Biochemist: A methionine on one strand of the target lies against a pair of the binder's phenylalanines. The target is a bacterial VOC domain-containing protein, and its partner is a 66-residue minibinder.

The target sequence is: MAVTRIVSDLSSSSLEAAQRFYTEVLGLEVVMDHGWIVTLASPTDPSSQISVMTHDAHAPVVPDVSVEVDDLDAAYEAAVQRGDTIVYPVTEEPWGVRRFFAADPDGHVINILSHRREQ

The starting binder is: MSEKERREEVRRMAERVFERFEKKGMIPENVEKNKKNFVKFAQLNRGRVKTEKDVEKILRLVKLPR

How do they meet?

Structural biologist: That methionine, Met32, touches binder Phe18 in helix 1 and Phe38 in helix 2. Helix 2 follows the strand and reaches the target loop around Pro46, while the tail after helix 3 lies near target Trp36 and Trp95. These structures, and every change in binding we discuss, are predictions rather than measurements.

Biochemist: With the starting design as the reference, what does p.Phe21Trp+p.Asn37Asp do?

Structural biologist: It is predicted to diminish binding greatly. Binder Asn37 rests on target Val31, whereas aspartate only grazes Val30, and the new tryptophan hardly reaches target Glu118. Binder Phe18 and Phe38 also leave target Met32. Either substitution could be responsible.

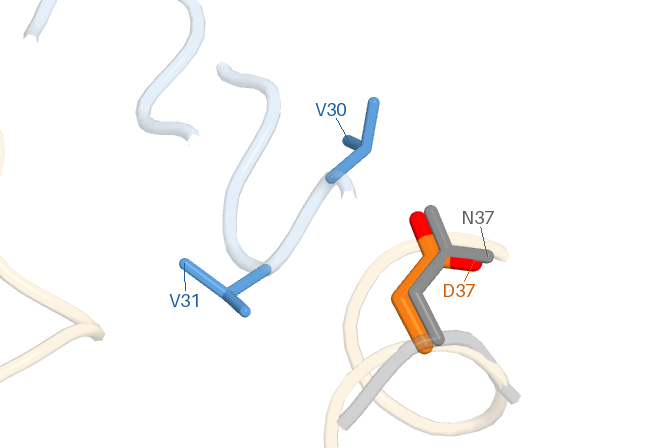
Binder p.Asn37Asp, with the old side chain gray, the new one orange, and target Val30 and Val31 blue. Throughout, dashed lines are the polar contacts of just the one model drawn; a bond that most other predictions lack is treated as absent in the text.

Biochemist: What about p.Asn37Pro+p.Leu64Val?

Structural biologist: This candidate is predicted to be damaging. Proline still meets target Val31, and valine keeps the tail against target His34 and Ile37 while adding Trp36, so the contacts offer little explanation. Proline may strain helix 2, but its effect is not isolated.

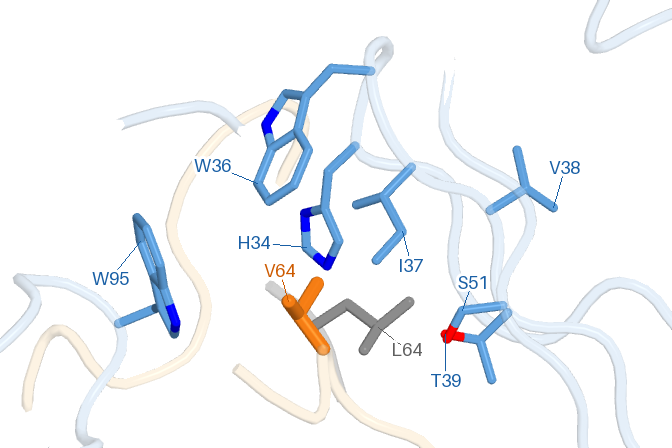
Binder p.Leu64Val near target His34, Trp36 and Ile37.

Biochemist: And p.Phe41Tyr alone?

Structural biologist: It is predicted to be tolerated, with binding about level. The ring keeps its seat among target Glu29, Val31, Ala41, Ser42 and Pro46, adding contact with Pro43 and a hydrogen bond to the Ser42 backbone. Binder Pro28, meanwhile, loses target His34. The reference stays.

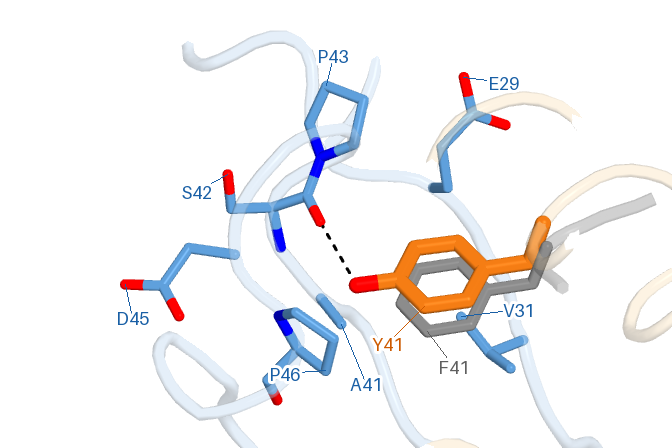
Binder p.Phe41Tyr among target Val31, Ser42, Pro43 and Pro46.

Biochemist: How does p.Glu29Leu+p.Leu61Tyr fare?

Structural biologist: The pair is predicted to diminish binding. Binder Leu29, in the loop before helix 2, settles on target His34, which glutamate only brushes. In helix 3, Tyr61 keeps leucine's backbone hydrogen bonds to target Arg5 and Gln49 and its contact with Pro46, and adds Ser47. These gains leave the decline unexplained.

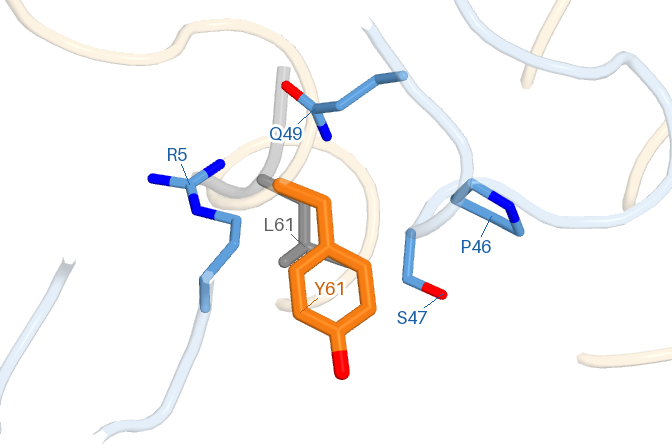
Binder p.Leu61Tyr beside target Arg5, Pro46, Ser47 and Gln49.

Biochemist: What happens with p.Lys63Gly?

Structural biologist: Predicted binding is essentially unchanged. This tail lysine lies against target His115 and hydrogen-bonds to the Trp95 backbone; glycine instead bonds through its own backbone to target His34. It looks like an even trade, and it is not carried forward.

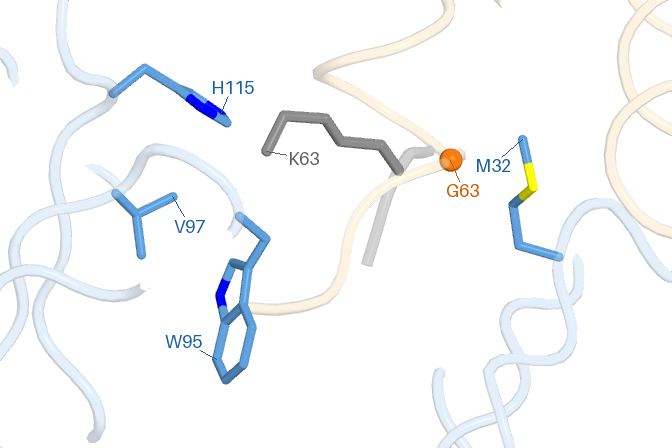
Binder p.Lys63Gly with target Met32, Trp95 and His115.

Biochemist: What of p.Phe18Ile+p.Phe21Tyr?

Structural biologist: That is predicted to be severely damaging. The reference has binder Phe18 against target Met32, but this candidate cannot be placed reliably, so its contacts are unknown. Changing both rings may disturb how helix 1 sits within the binder.

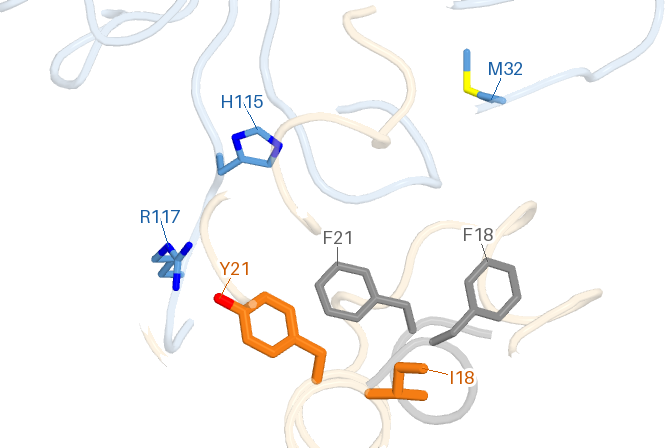
Binder p.Phe18Ile+p.Phe21Tyr with target Met32, His115 and Arg117.

Biochemist: And p.Arg66Gln, at the binder's C terminus?

Structural biologist: The substitution is predicted to be tolerated, without a clear gain. Arginine hydrogen-bonds to target Gln49 and Ser51 but sits near the similarly positive Arg5. Neutral glutamine bonds to target Asp9, Ser66, Arg99 and Asn111, and touches Trp36, Ile37 and Met53. One polar network seems to replace another, and the reference stands.

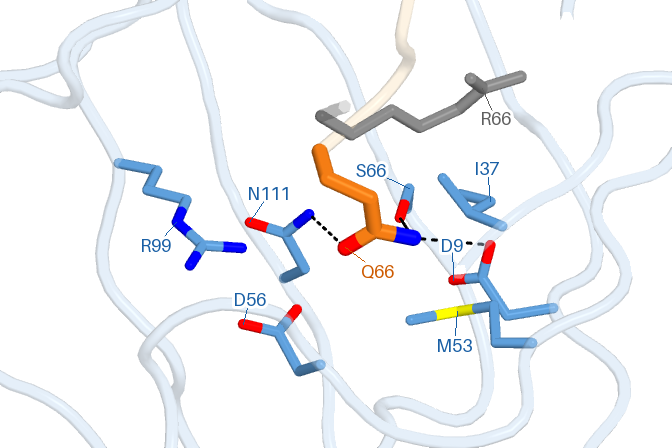
Binder p.Arg66Gln among target Asp9, Ser66, Arg99 and Asn111.

Biochemist: What does p.Phe18Ala do?

Structural biologist: It is predicted to diminish binding. Alanine no longer reaches target Met32, and binder Phe38 loses that contact too. Aromatic rings pair well with methionine's polarizable sulfur, and I infer that Phe18 both covers it and helps position the neighbouring ring.

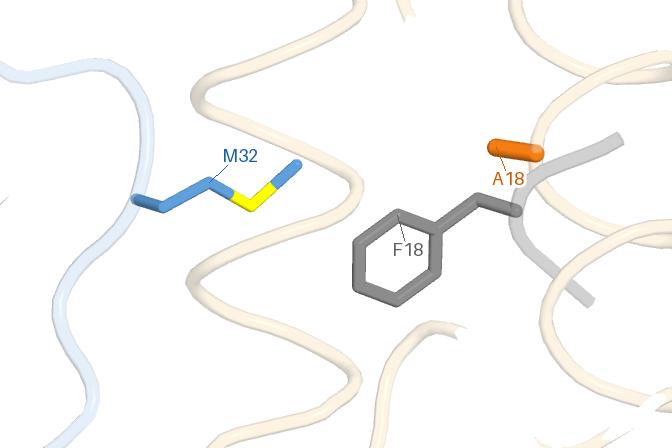
Binder p.Phe18Ala opposite target Met32.

Biochemist: How about p.Asn34His+p.Phe38Val?

Structural biologist: Predicted binding falls sharply. In the reference, both helix 2 residues touch target Met32, and binder Asn34 hydrogen-bonds to the backbone of target Asp33. The candidate has no trustworthy placement, so disruption of that patch is only a plausible reason, and I cannot divide the blame.

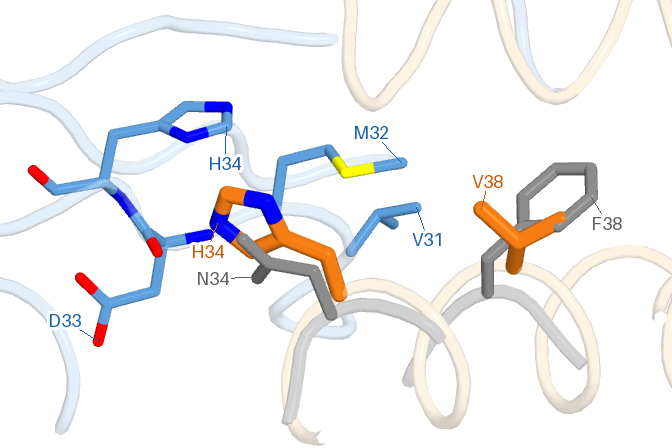
Binder p.Asn34His+p.Phe38Val, overlaid on the reference pose, with target Val31, Met32, Asp33 and His34.

Biochemist: And p.Lys33Tyr+p.Leu61Ala?

Structural biologist: Together they are predicted to be highly damaging. Tyrosine cannot reproduce binder Lys33's salt bridge with target Asp33, and alanine offers less surface than leucine for target Pro46. Either could matter, but there is no dependable model of this complex to inspect.

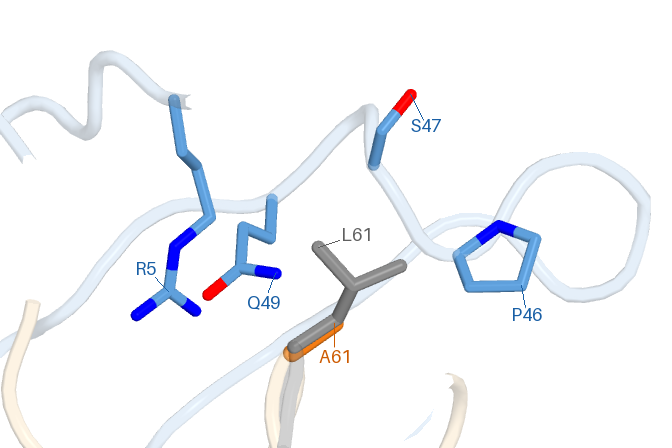
Binder p.Leu61Ala, overlaid on the reference pose, near target Arg5, Pro46 and Gln49.

Biochemist: What comes of p.Asn37Lys+p.Glu56Ser?

Structural biologist: A large loss of binding is predicted. Lysine keeps asparagine's contact with target Val31 and adds Val30, while serine gives up a salt bridge from helix 3 to target Arg117. The missing bridge or the extra positive charge may contribute, though the effects cannot be separated.

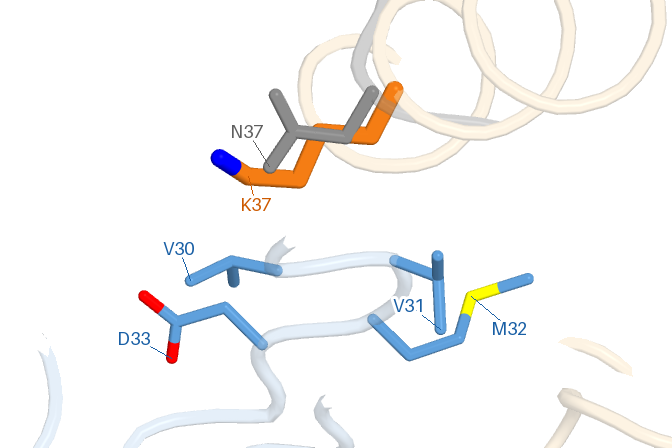
Binder p.Asn37Lys beside target Val30 and Val31.

Biochemist: What about p.Phe18Tyr+p.Leu64Tyr?

Structural biologist: This pair is predicted to be tolerated, and the reference remains. Binder Tyr18 still covers target Met32, consistent with that position suiting an aromatic ring. Binder Tyr64 gives up leucine's contacts with target His34 and Ile37 and merely skims Trp95, so those contacts may be dispensable.

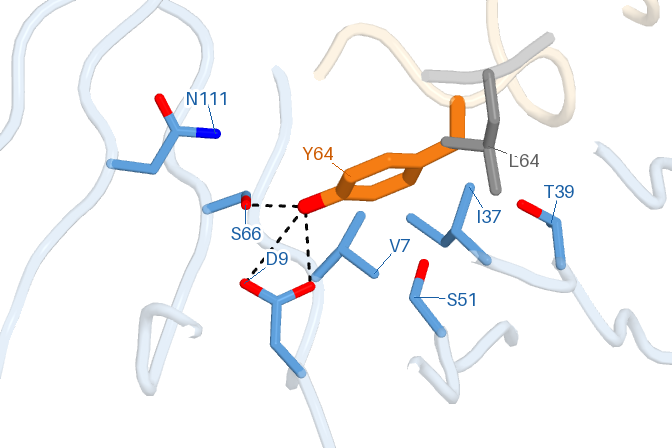
Binder p.Leu64Tyr with target Val7, Ile37, Thr39 and Ser51.

Biochemist: How does p.Leu59Phe+p.Arg66Gln compare?

Structural biologist: It is predicted to boost binding, and becomes the reference. In helix 3, binder Leu59 scarcely reaches target Met32, whereas phenylalanine lies against it. Glutamine again bonds to target Asp9, Ser66, Arg99 and Asn111, and the tail backbone gains hydrogen bonds to target Arg5. Since p.Arg66Gln alone is neutral, the new ring probably makes the difference, by itself or with glutamine's help.

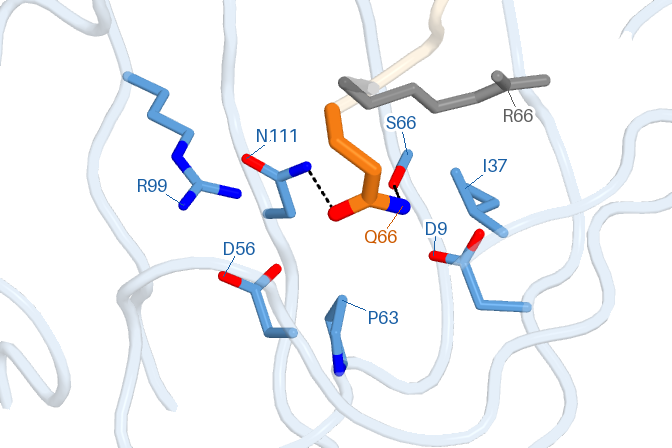
Binder p.Arg66Gln with target Asp9, Ile37, Ser66, Arg99 and Asn111.

Biochemist: On that reference, what does p.Glu29Leu+p.Phe41Tyr do?

Structural biologist: The combination is predicted to be advantageous, and both substitutions are kept. Binder Leu29 retains glutamate's contact with target His34 and adds Trp36, a suitable neighbour for a nonpolar side chain. Binder Tyr41 again adds target Pro43 and the bond to the Ser42 backbone, although binder Gln66 loses target Trp36. Tyrosine alone is neutral in the starting design, and leucine belongs to a damaging pair there, so neither earns sole credit.

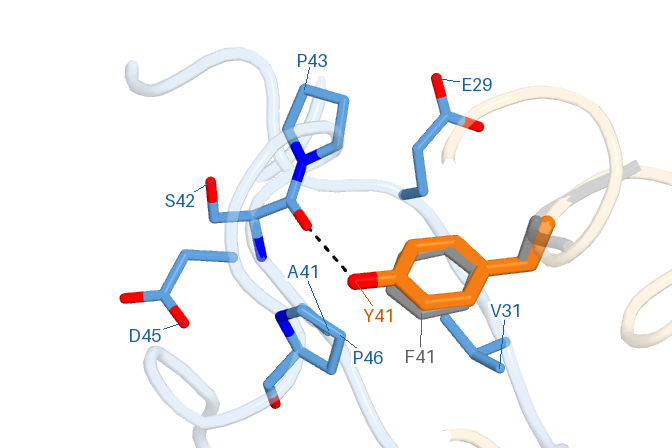
Binder p.Phe41Tyr with target Glu29, Val31, Ser42 and Pro43.

Biochemist: And p.Lys63Gly in this setting?

Structural biologist: Here it is predicted to boost binding, giving a new reference. The lysine now has a salt bridge to target Glu68 and a hydrogen bond to His115, but also lies near positive Arg5. Glycine trades all that for a backbone bond to target His34, and binder Arg48 gains a salt bridge with target Asp45. Relief of repulsion could explain the different outcome, since the starting design's lysine lacks that close approach to Arg5.

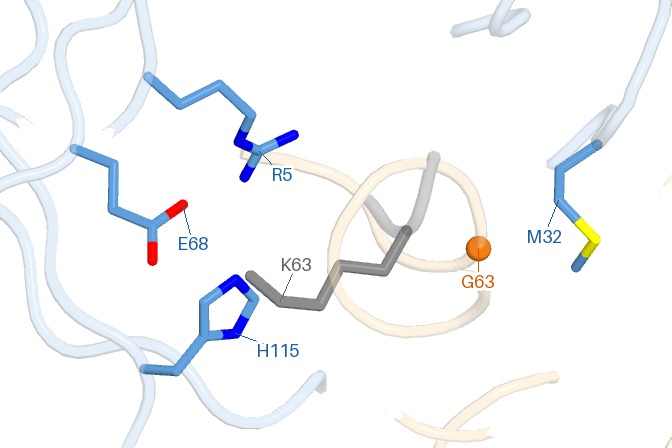
Binder p.Lys63Gly with target Arg5, Met32, Glu68 and His115.

Biochemist: What does p.Gly63Met do?

Structural biologist: It is predicted to diminish binding severely, so glycine stays. The new methionine keeps the backbone bond to target His34 and reaches Met32, but binder Phe18, Ile27 and Asn34 all lose their hold on Met32. Length alone seems an unlikely cause, as lysine is accommodated in earlier references; this nonpolar chain may instead compete for an occupied patch.

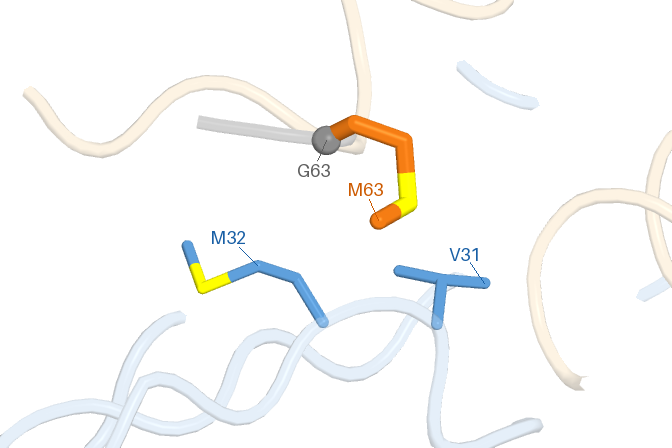
Binder p.Gly63Met near target Val31 and Met32.

Biochemist: Which design comes out best overall?

Structural biologist: The one carrying p.Glu29Leu+p.Phe41Tyr+p.Leu59Phe+p.Lys63Gly+p.Arg66Gln. It is predicted to bind far better than the start, and its interface is modelled with confidence.

Its sequence is: MSEKERREEVRRMAERVFERFEKKGMIPLNVEKNKKNFVKYAQLNRGRVKTEKDVEKIFRLVGLPQ

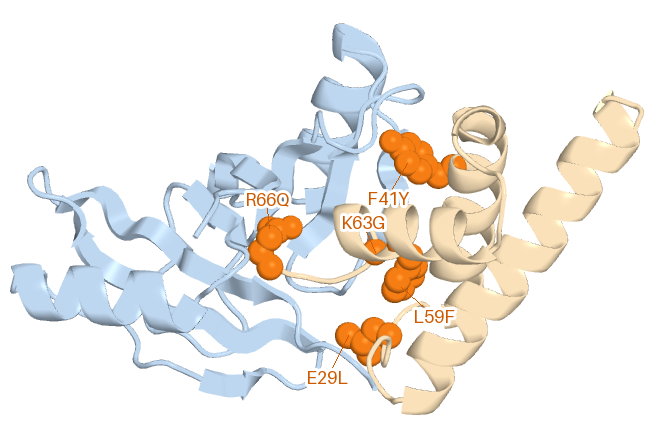
The whole final complex, with the target pale blue, the binder pale orange, and side chains that differ from the start as orange spheres.

Biochemist: So what does this target want from a binder?

Structural biologist: The predictions favor nonpolar cover for target Met32, with an aromatic ring at binder position 18 supported by Ile27. They also favor phenylalanine at 59, alongside Gln66, although its Met32 contact does not persist in the final model.

Along helix 2, the favored binder keeps Asn34 bonded to the target backbone and Asn37 against target Val31, with Tyr41 reaching the target loop from Ser42 to Pro46. Binder Lys33, Lys40 and Arg48 supply positive partners for target Asp33, Glu29 and Asp45. Further on, binder Leu61 rests on target Pro46, and the tail has glycine at 63, Pro65 against target Trp36 and Trp95, and a neutral hydrogen-bonding side chain at 66.

The predictions argue against shrinking binder position 18 or putting methionine at 63. Replacing binder Phe21, Lys33, Asn34, Asn37, Phe38, Glu56 or Leu61 also looks risky, though that evidence comes only from paired substitutions. They also favor judging the tail in context: glycine at 63 helps only after other positions have changed.